# A nanobody against a bacterial HEAT repeat protein

Let's begin on the surface of the target, a bacterial HEAT repeat domain-containing protein. The patch our nanobody covers lies toward the end of the chain, where a loop runs into a short strand and then a helix, with the chain's tail close by. The nanobody lays its third binding loop, CDR3, along that strand.

Here is the target: MSNKFLIQALQEHNLPVWDKLHIVLDLAEKKDNEIYPIILDFIEQPEFKRCKGTLIYALENYPPEPLFEKAIDWLIHGEFEVAHGAFNIINKISKLSGDQVDNAYEIIKTFSTNHQNERWRTELLNDVLDMFE

And here is the starting nanobody: QVQLQESGGGLVQAGGSLRLSCAASGTTVSINDTGWYRQAPGKEREFVATITSSGSTDYADSVKGRFTISRDNAKNTVYLQMNSLKPEDTAVYYCAVLVNGGIVREYWGQGTQVTVSS

This is the structural model for those sequences.
Amino acid sequence: MSNKFLIQALQEHNLPVWDKLHIVLDLAEKKDNEIYPIILDFIEQPEFKRCKGTLIYALENYPPEPLFEKAIDWLIHGEFEVAHGAFNIINKISKLSGDQVDNAYEIIKTFSTNHQNERWRTELLNDVLDMFE
Amino acid sequence: QVQLQESGGGLVQAGGSLRLSCAASGTTVSINDTGWYRQAPGKEREFVATITSSGSTDYADSVKGRFTISRDNAKNTVYLQMNSLKPEDTAVYYCAVLVNGGIVREYWGQGTQVTVSS
């Protein structure tokens, strides 16, 4: 079945979540350009609330730089698997604009100062802050 | 907060000279790579000159022999001396600093207009 037919099936059929995830993972491994915005949309849908980690894993097949701001949000607010997937995306980035890094640094520092976090999140946030130094 | 402020642009006759300045704050130009780039209307931004932390310089072929990049560490400022200016040098000139670290961070100034009339 062609990639175009798989994408159409994903959007036009009432498929179980498992079947949608298999299509997403298969197309993302092939770096399909049409599935990319669909993955971003699915992350926001309640249907995929328990599967965000898998969807973010699929995004690792794409350039990480355009995802930086979203990954910062996922790092701070996501559950364990989501936050660690966001870290994986951030960790692949080698170069950004200085304004992007400065803004993210302030967001993370402000969040860390104003919240008591579990140890795993504190360690993760500190690892990201260290990348910015 | 890193800030870069370009100055020294303006209108000049062909064959004339200008010196651009890029004053930096929030970072130190002597330990980072700094460069000049330019963008003419309707064209992509292009490389002009760079000076590394070690003081090594490089230039675009179109400006070699006419432009000189230099650095004053005491003033935390990078300069671009532009001689023998041509109408094709007309552009907005941008200063950029690459700050090394876990992630390389690229900072840009606002730009200064250089217009070379024939």
């Amino acid at each position: 079945m062609s990639n175009k037919f798989l994408i159409q099936a994903l959007q036009e059929h009432n498929l179980p979540v498992w079947d949608k995830l298999h299509i997403v993972l298969d197309l993302a491994e092939k770096k399909d350009n049409e599935i990319y915005p669909i993955i971003l949309d699915f992350i926001e849908q309640p249907e995929f609330k328990r599967c965000k980690g898998t969807l973010i894993y699929a995004l690792e097949n794409y350039p990480p730089e355009p995802l930086f701001e979203k990954a910062i949000d996922w790092l701070i607010h996501g559950e364990f698997e989501v936050a660690h997937g966001a870290f994986n995306i951030i960790n692949k980035i080698s170069k950004l604009s200085g304004d992007q890094v400065d803004n993210a640094y302030e967001i993370i520092k402000t969040f860390s100062t104003n919240h008591q976090n579990e140890r795993w999140r504190t360690e993760l946030l500190n690892d990201v802050l260290d990348m910015f130094e | 907060q890193v800030q870069l402020q370009e100055s020294g642009g303006g209108l000049v006759q062909a064959g004339g000279s200008l010196r651009l300045s890029c004053a930096a704050s929030g970072t130190t130009v002597s330990i980072n790579d700094t460069g000049w780039y330019r963008q003419a209307p309707g064209k992509e931004r292009e490389f002009v000159a760079t000076i590394t932390s070690s003081g090594s310089t490089d230039y675009a072929d179109s400006v070699k022999g006419r432009f000189t990049i230099s650095r004053d560490n005491a003033k935390n400022t990078v300069y671009l001396q532009m001689n023998s200016l041509k109408p094709e040098d007309t552009a907005v000139y941008y200063c950029a600093v690459l700050v090394n670290g876990g992630i390389v961070r690229e900072y840009w100034g606002q730009g200064t207009q250089v217009t070379v009339s024939s």

The structures and binding effects are all predictions drawn from computer models of the interface, and none is measured. Residues are numbered straight along each chain, without an antibody numbering scheme. Every swap is in the binder, and each round is compared with the parent sequence, the best design up to that point.

## Where CDR3 meets the helix

We start with Y107A. The binder's tyrosine rests against target G98 and D102 and hydrogen-bonds to D102. For this variant, the predicted strength of binding shrinks sharply, and the model finds no reliable placement for the nanobody. Alanine has neither ring nor hydroxyl, so it probably gives up both the packing and the bond.

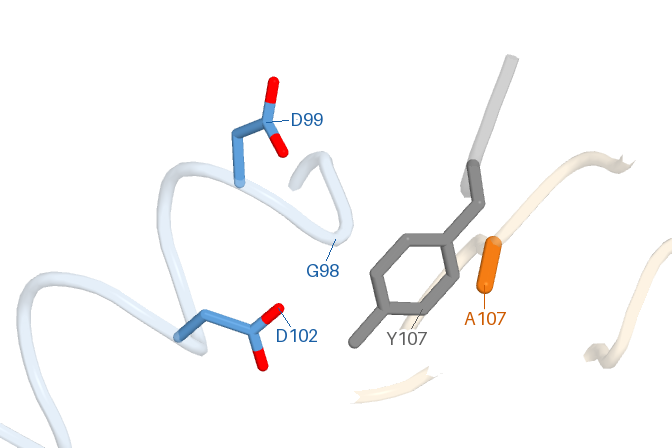
Y107A beside target G98, D99 and D102, with the old side chain gray, the new one orange and the target's residues blue. Only one of the repeated predictions is pictured each time, with dashes for its possible hydrogen bonds; the description keeps to bonds found in a majority of the models.

Round two is E106Q. The glutamate forms a salt bridge with target K95, and its backbone hydrogen-bonds to target L96 and G98. Per the model, binding relative to the parent sequence moves downward. Glutamine keeps the backbone bonds and lies against K95, but the salt bridge is gone, which suggests the negative charge matters.

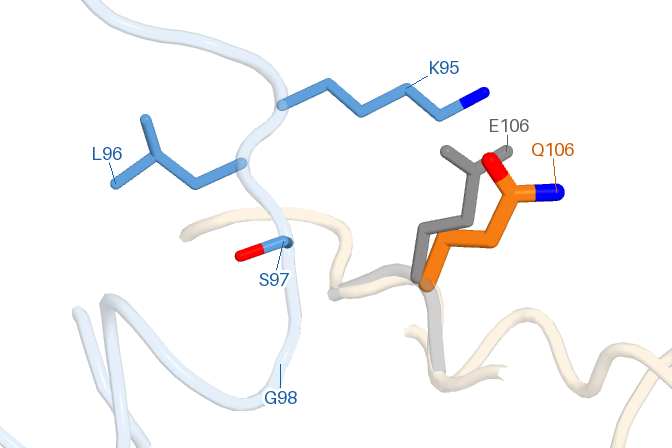
E106Q with target K95, L96, S97 and G98.

Next comes R105K, where arginine leans on target V101 and hydrogen-bonds to the backbone of target F132. The model reports improved binding, so this becomes the parent sequence. Lysine keeps both contacts and also reaches target G98. Perhaps its slimmer tip fits more easily while preserving the positive charge.

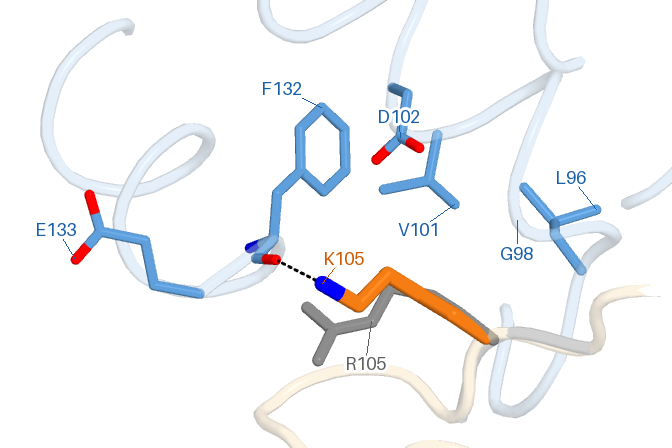
R105K among target G98, V101, D102, F132 and E133.

## The earlier stretch of CDR3 and the other loops

Round four combines I31T/S53A/G102R. Binder I31 in CDR1 and S53 in CDR2 make no lasting target contact, while G102 forms backbone hydrogen bonds with target M131 and E133. The predicted strength of binding grows, and we carry all three forward.

The arginine hydrogen-bonds to target N91 and to the backbones of N91 and I93, and it lies against M131. Binder T31 and A53 still make no regular contact, and K105 loses touch with target G98. The arginine's reach is a plausible explanation, but we cannot separate the three swaps.

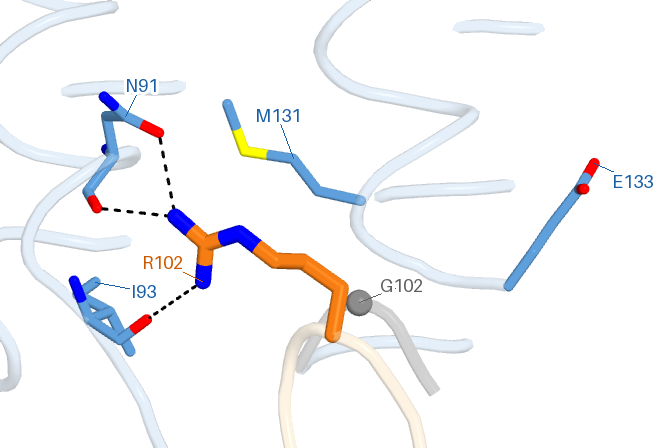
G102R with target N91, I93, M131 and E133.

Now take R102G/I103L/K105R. Binder R102 and K105 hold the contacts just described, while I103 nestles against target K95, L96 and F132 and shares a backbone hydrogen bond with M131. Modelled binding moves downward, so the parent sequence stays.

Glycine only brushes target M131 and E133. Leucine keeps the backbone bond but trades target L96 for I93 and S94. Any of the swaps could contribute. Notice that R105 now touches target G98 too, so that contact alone hardly explains lysine's earlier advantage.

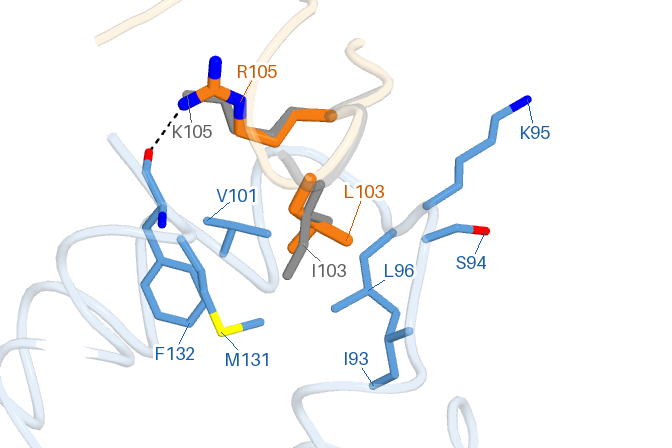
I103L and K105R near target I93, S94, K95, L96, V101 and F132.

Round six is G101Q/V104W/E106H. Binder G101 grazes target E133, and E106 has its salt bridge. V104 sits against target K95 and makes backbone hydrogen bonds with S94 and L96. The model reports severely impaired binding and cannot settle on a pose. Added bulk and the missing negative charge are both suspects.

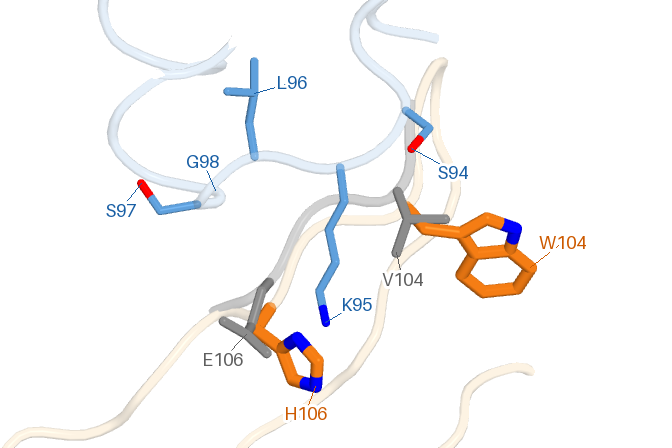
V104W and E106H laid onto the parent sequence's pose, along target S94 through G98.

Then we have I103W, replacing the isoleucine that sits against target K95, L96 and F132. The predicted strength of binding shrinks greatly, and no dependable arrangement emerges. Tryptophan is hydrophobic too, but its double ring is probably too large for this space.

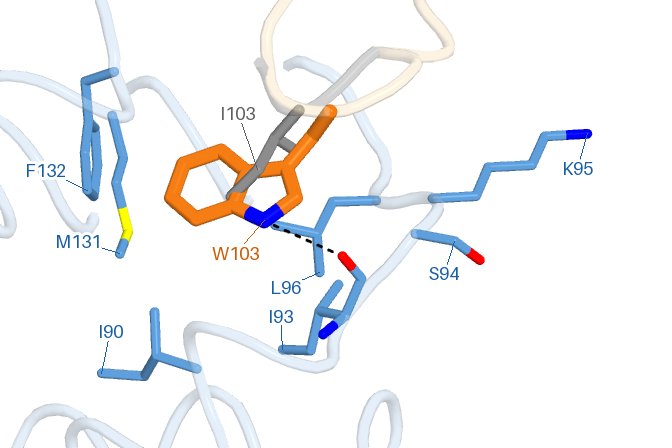
I103W among target I90, I93, K95, L96, M131 and F132.

Round eight is L98N, at a binder leucine that only skims target K95. Per the model, binding moves upward, and the asparagine joins the parent sequence. It skims K95 just as lightly, so the contacts do not explain the gain.

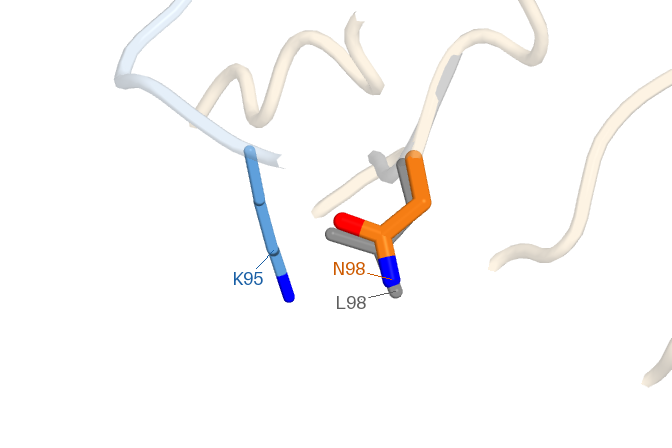
L98N beside target K95.

## Along the strand and helix

Next is R102G/E106I/Y107H. In the parent sequence, these binder residues bond to target N91, K95 and D102, respectively. The model reports much weaker binding, with no trustworthy pose. Three polar interactions are disturbed together, so we cannot apportion the loss.

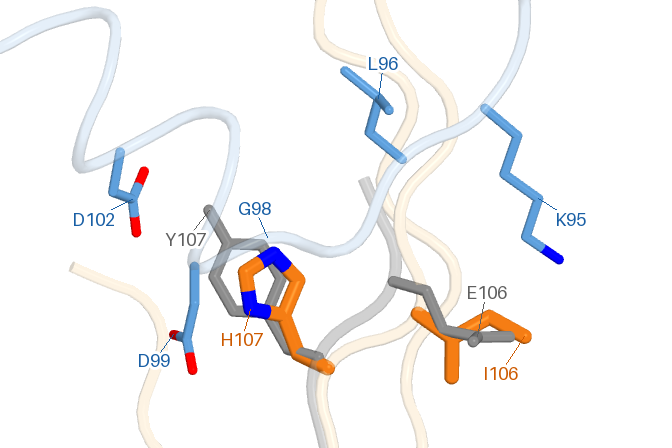
E106I and Y107H laid onto the parent sequence's pose, near target K95, L96, G98 and D102.

Round ten, Y107E, returns to the tyrosine lying on target G98 and D102. The predicted strength of binding shrinks steeply. Glutamate makes only glancing contact with G98. Losing the ring and its hydrogen bond probably hurts, and the acidic target residues D99 and D102 may also repel the new charge.

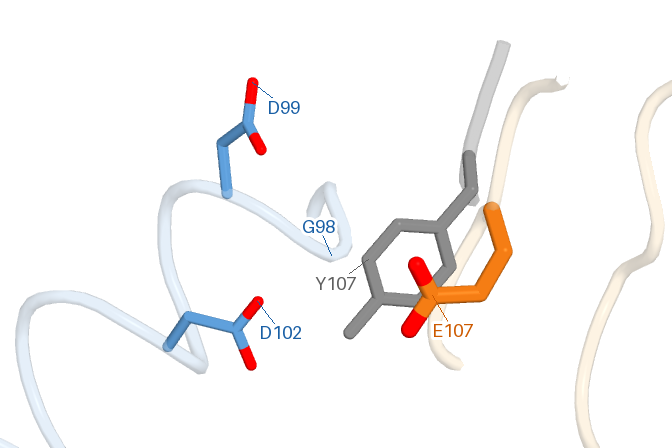
Y107E with target G98, D99 and D102.

Now consider I103F/K105V/Y107Q. Binder I103 contacts target K95, L96, M131 and F132, K105 contacts V101 and F132, and Y107 contacts G98 and D102. Modelled binding moves far downward, and the nanobody's position becomes uncertain. Crowding at 103, lost charge at 105 and the missing ring at 107 could each play a part.

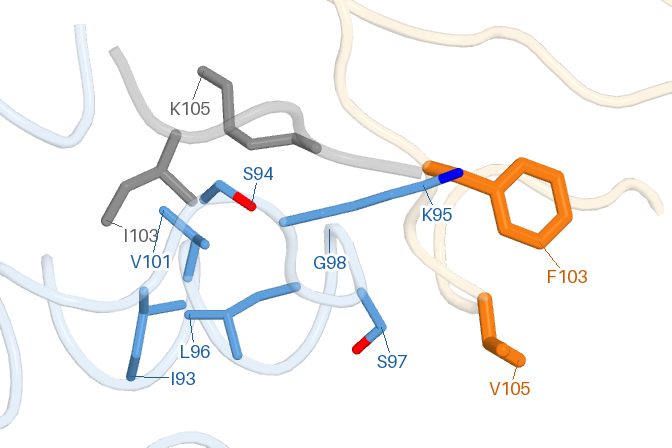
I103F and K105V laid onto the parent sequence's pose, beside target I93 through G98 and V101.

Round twelve is E106G, at the glutamate that lies against target K95 and pairs with its charge. The model reports heavily impaired binding and offers no firm placement. Glutamine cost less here, perhaps because it still packed against K95. Glycine removes the side chain altogether and may loosen the backbone that pairs with the target.

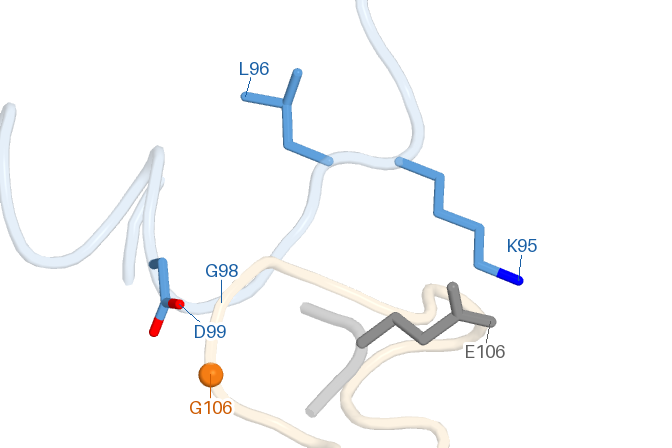
E106G laid onto the parent sequence's pose, with target K95, L96, G98 and D99.

Then comes R102Q/V104A/Y107V. The arginine touches target N91 and M131, the valine runs along the target strand, and the tyrosine covers target G98 and D102. The predicted strength of binding shrinks drastically, again without a convincing pose. Losing the tyrosine might suffice, though all three side chains get shorter.

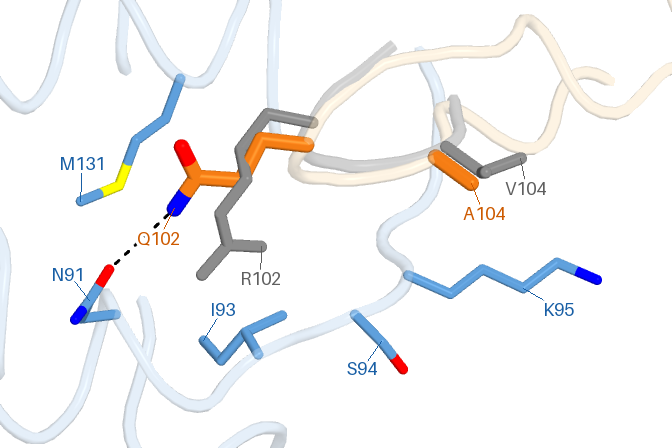
R102Q and V104A near target N91, I93, S94, K95 and M131.

Round fourteen is K105Q. The lysine rests on target V101 and hydrogen-bonds to the backbone of target F132. Per the model, binding moves a long way downward. Yet glutamine keeps both contacts, so they cannot account for the drop. Lysine and arginine share a positive charge, which may suit the nearby target acids D102 and E133, although no salt bridge appears.

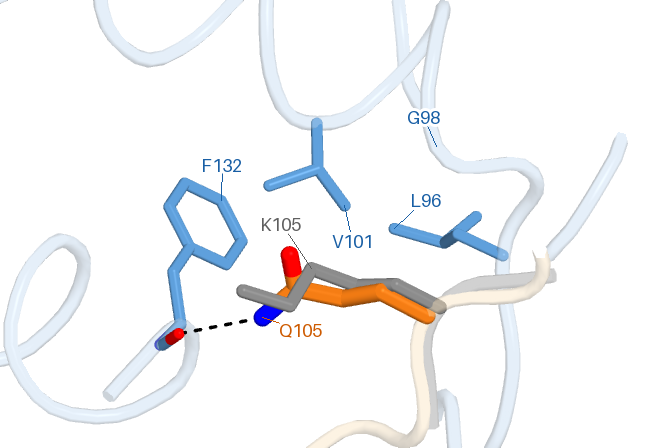
K105Q with target L96, G98, V101 and F132.

With Y107L, we again replace the ring that sits on target G98 and bonds to D102. The model reports greatly impaired binding and cannot place the nanobody with confidence. Hydrophobic bulk alone seems insufficient, since leucine has neither a flat face nor a hydrogen-bond donor in its side chain.

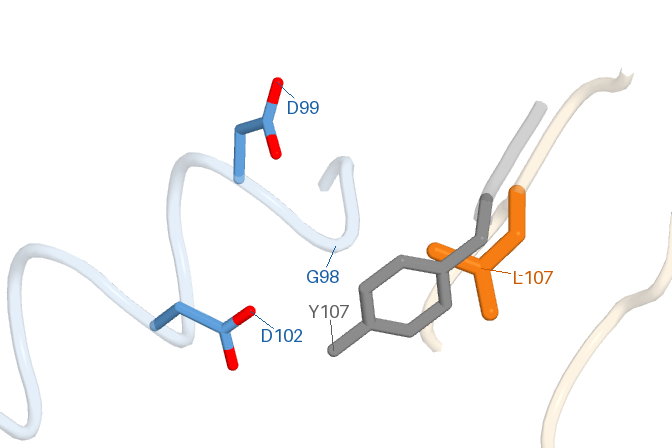
Y107L near target G98, D99 and D102.

## Beside the target's tail

Round sixteen is G101D, at the binder glycine that lightly touches target E133. The predicted strength of binding shrinks dramatically. Aspartate now presses against E133, likely bringing like charges together. The loop may also need glycine's backbone freedom here.

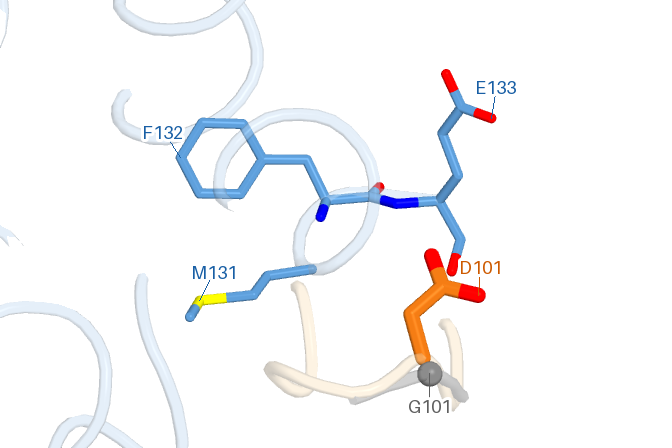
G101D beside target M131, F132 and E133.

## The whole interface

The best design overall is the one from round eight, carrying I31T/S53A/L98N/G102R/R105K. Its predicted binding is far better than the start's, and the model is moderately confident in its interface.

Here is its sequence: QVQLQESGGGLVQAGGSLRLSCAASGTTVSTNDTGWYRQAPGKEREFVATITASGSTDYADSVKGRFTISRDNAKNTVYLQMNSLKPEDTAVYYCAVNVNGRIVKEYWGQGTQVTVSS

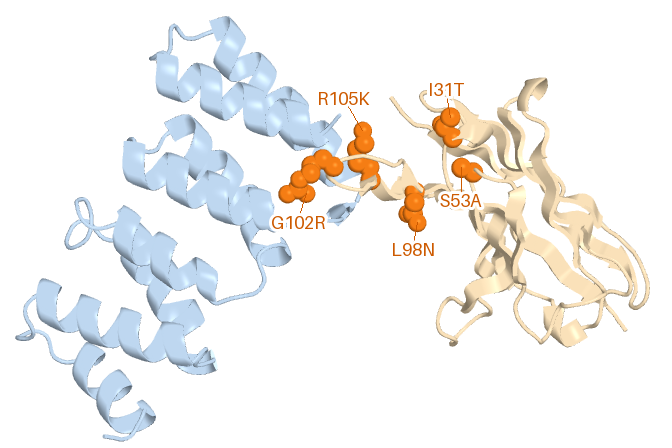
The final complex, with the target pale blue, the binder pale orange and the side chains that differ from the start as orange spheres.

So what does this target want? The predictions favor an interface carried by binder positions 102 through 107, with backbone hydrogen bonds running from 103 to target M131, from 104 to S94 and L96, and from 106 to L96 and G98.

On that frame, they favor a medium-sized hydrophobic isoleucine at 103 and a positive side chain at 105, preferably lysine. They favor glutamate at 106 to pair with target K95, and tyrosine at 107 to cover target G98 and bond to D102. Arginine at 102, reaching target N91, and valine at 104 belong to the best design, though neither is tested alone. Asparagine is preferred over leucine at binder position 98, for reasons that remain unclear.

The predictions argue against tryptophan at binder position 103, an acid at 101 or 107, removing the charge at 105 or 106, and giving up the tyrosine.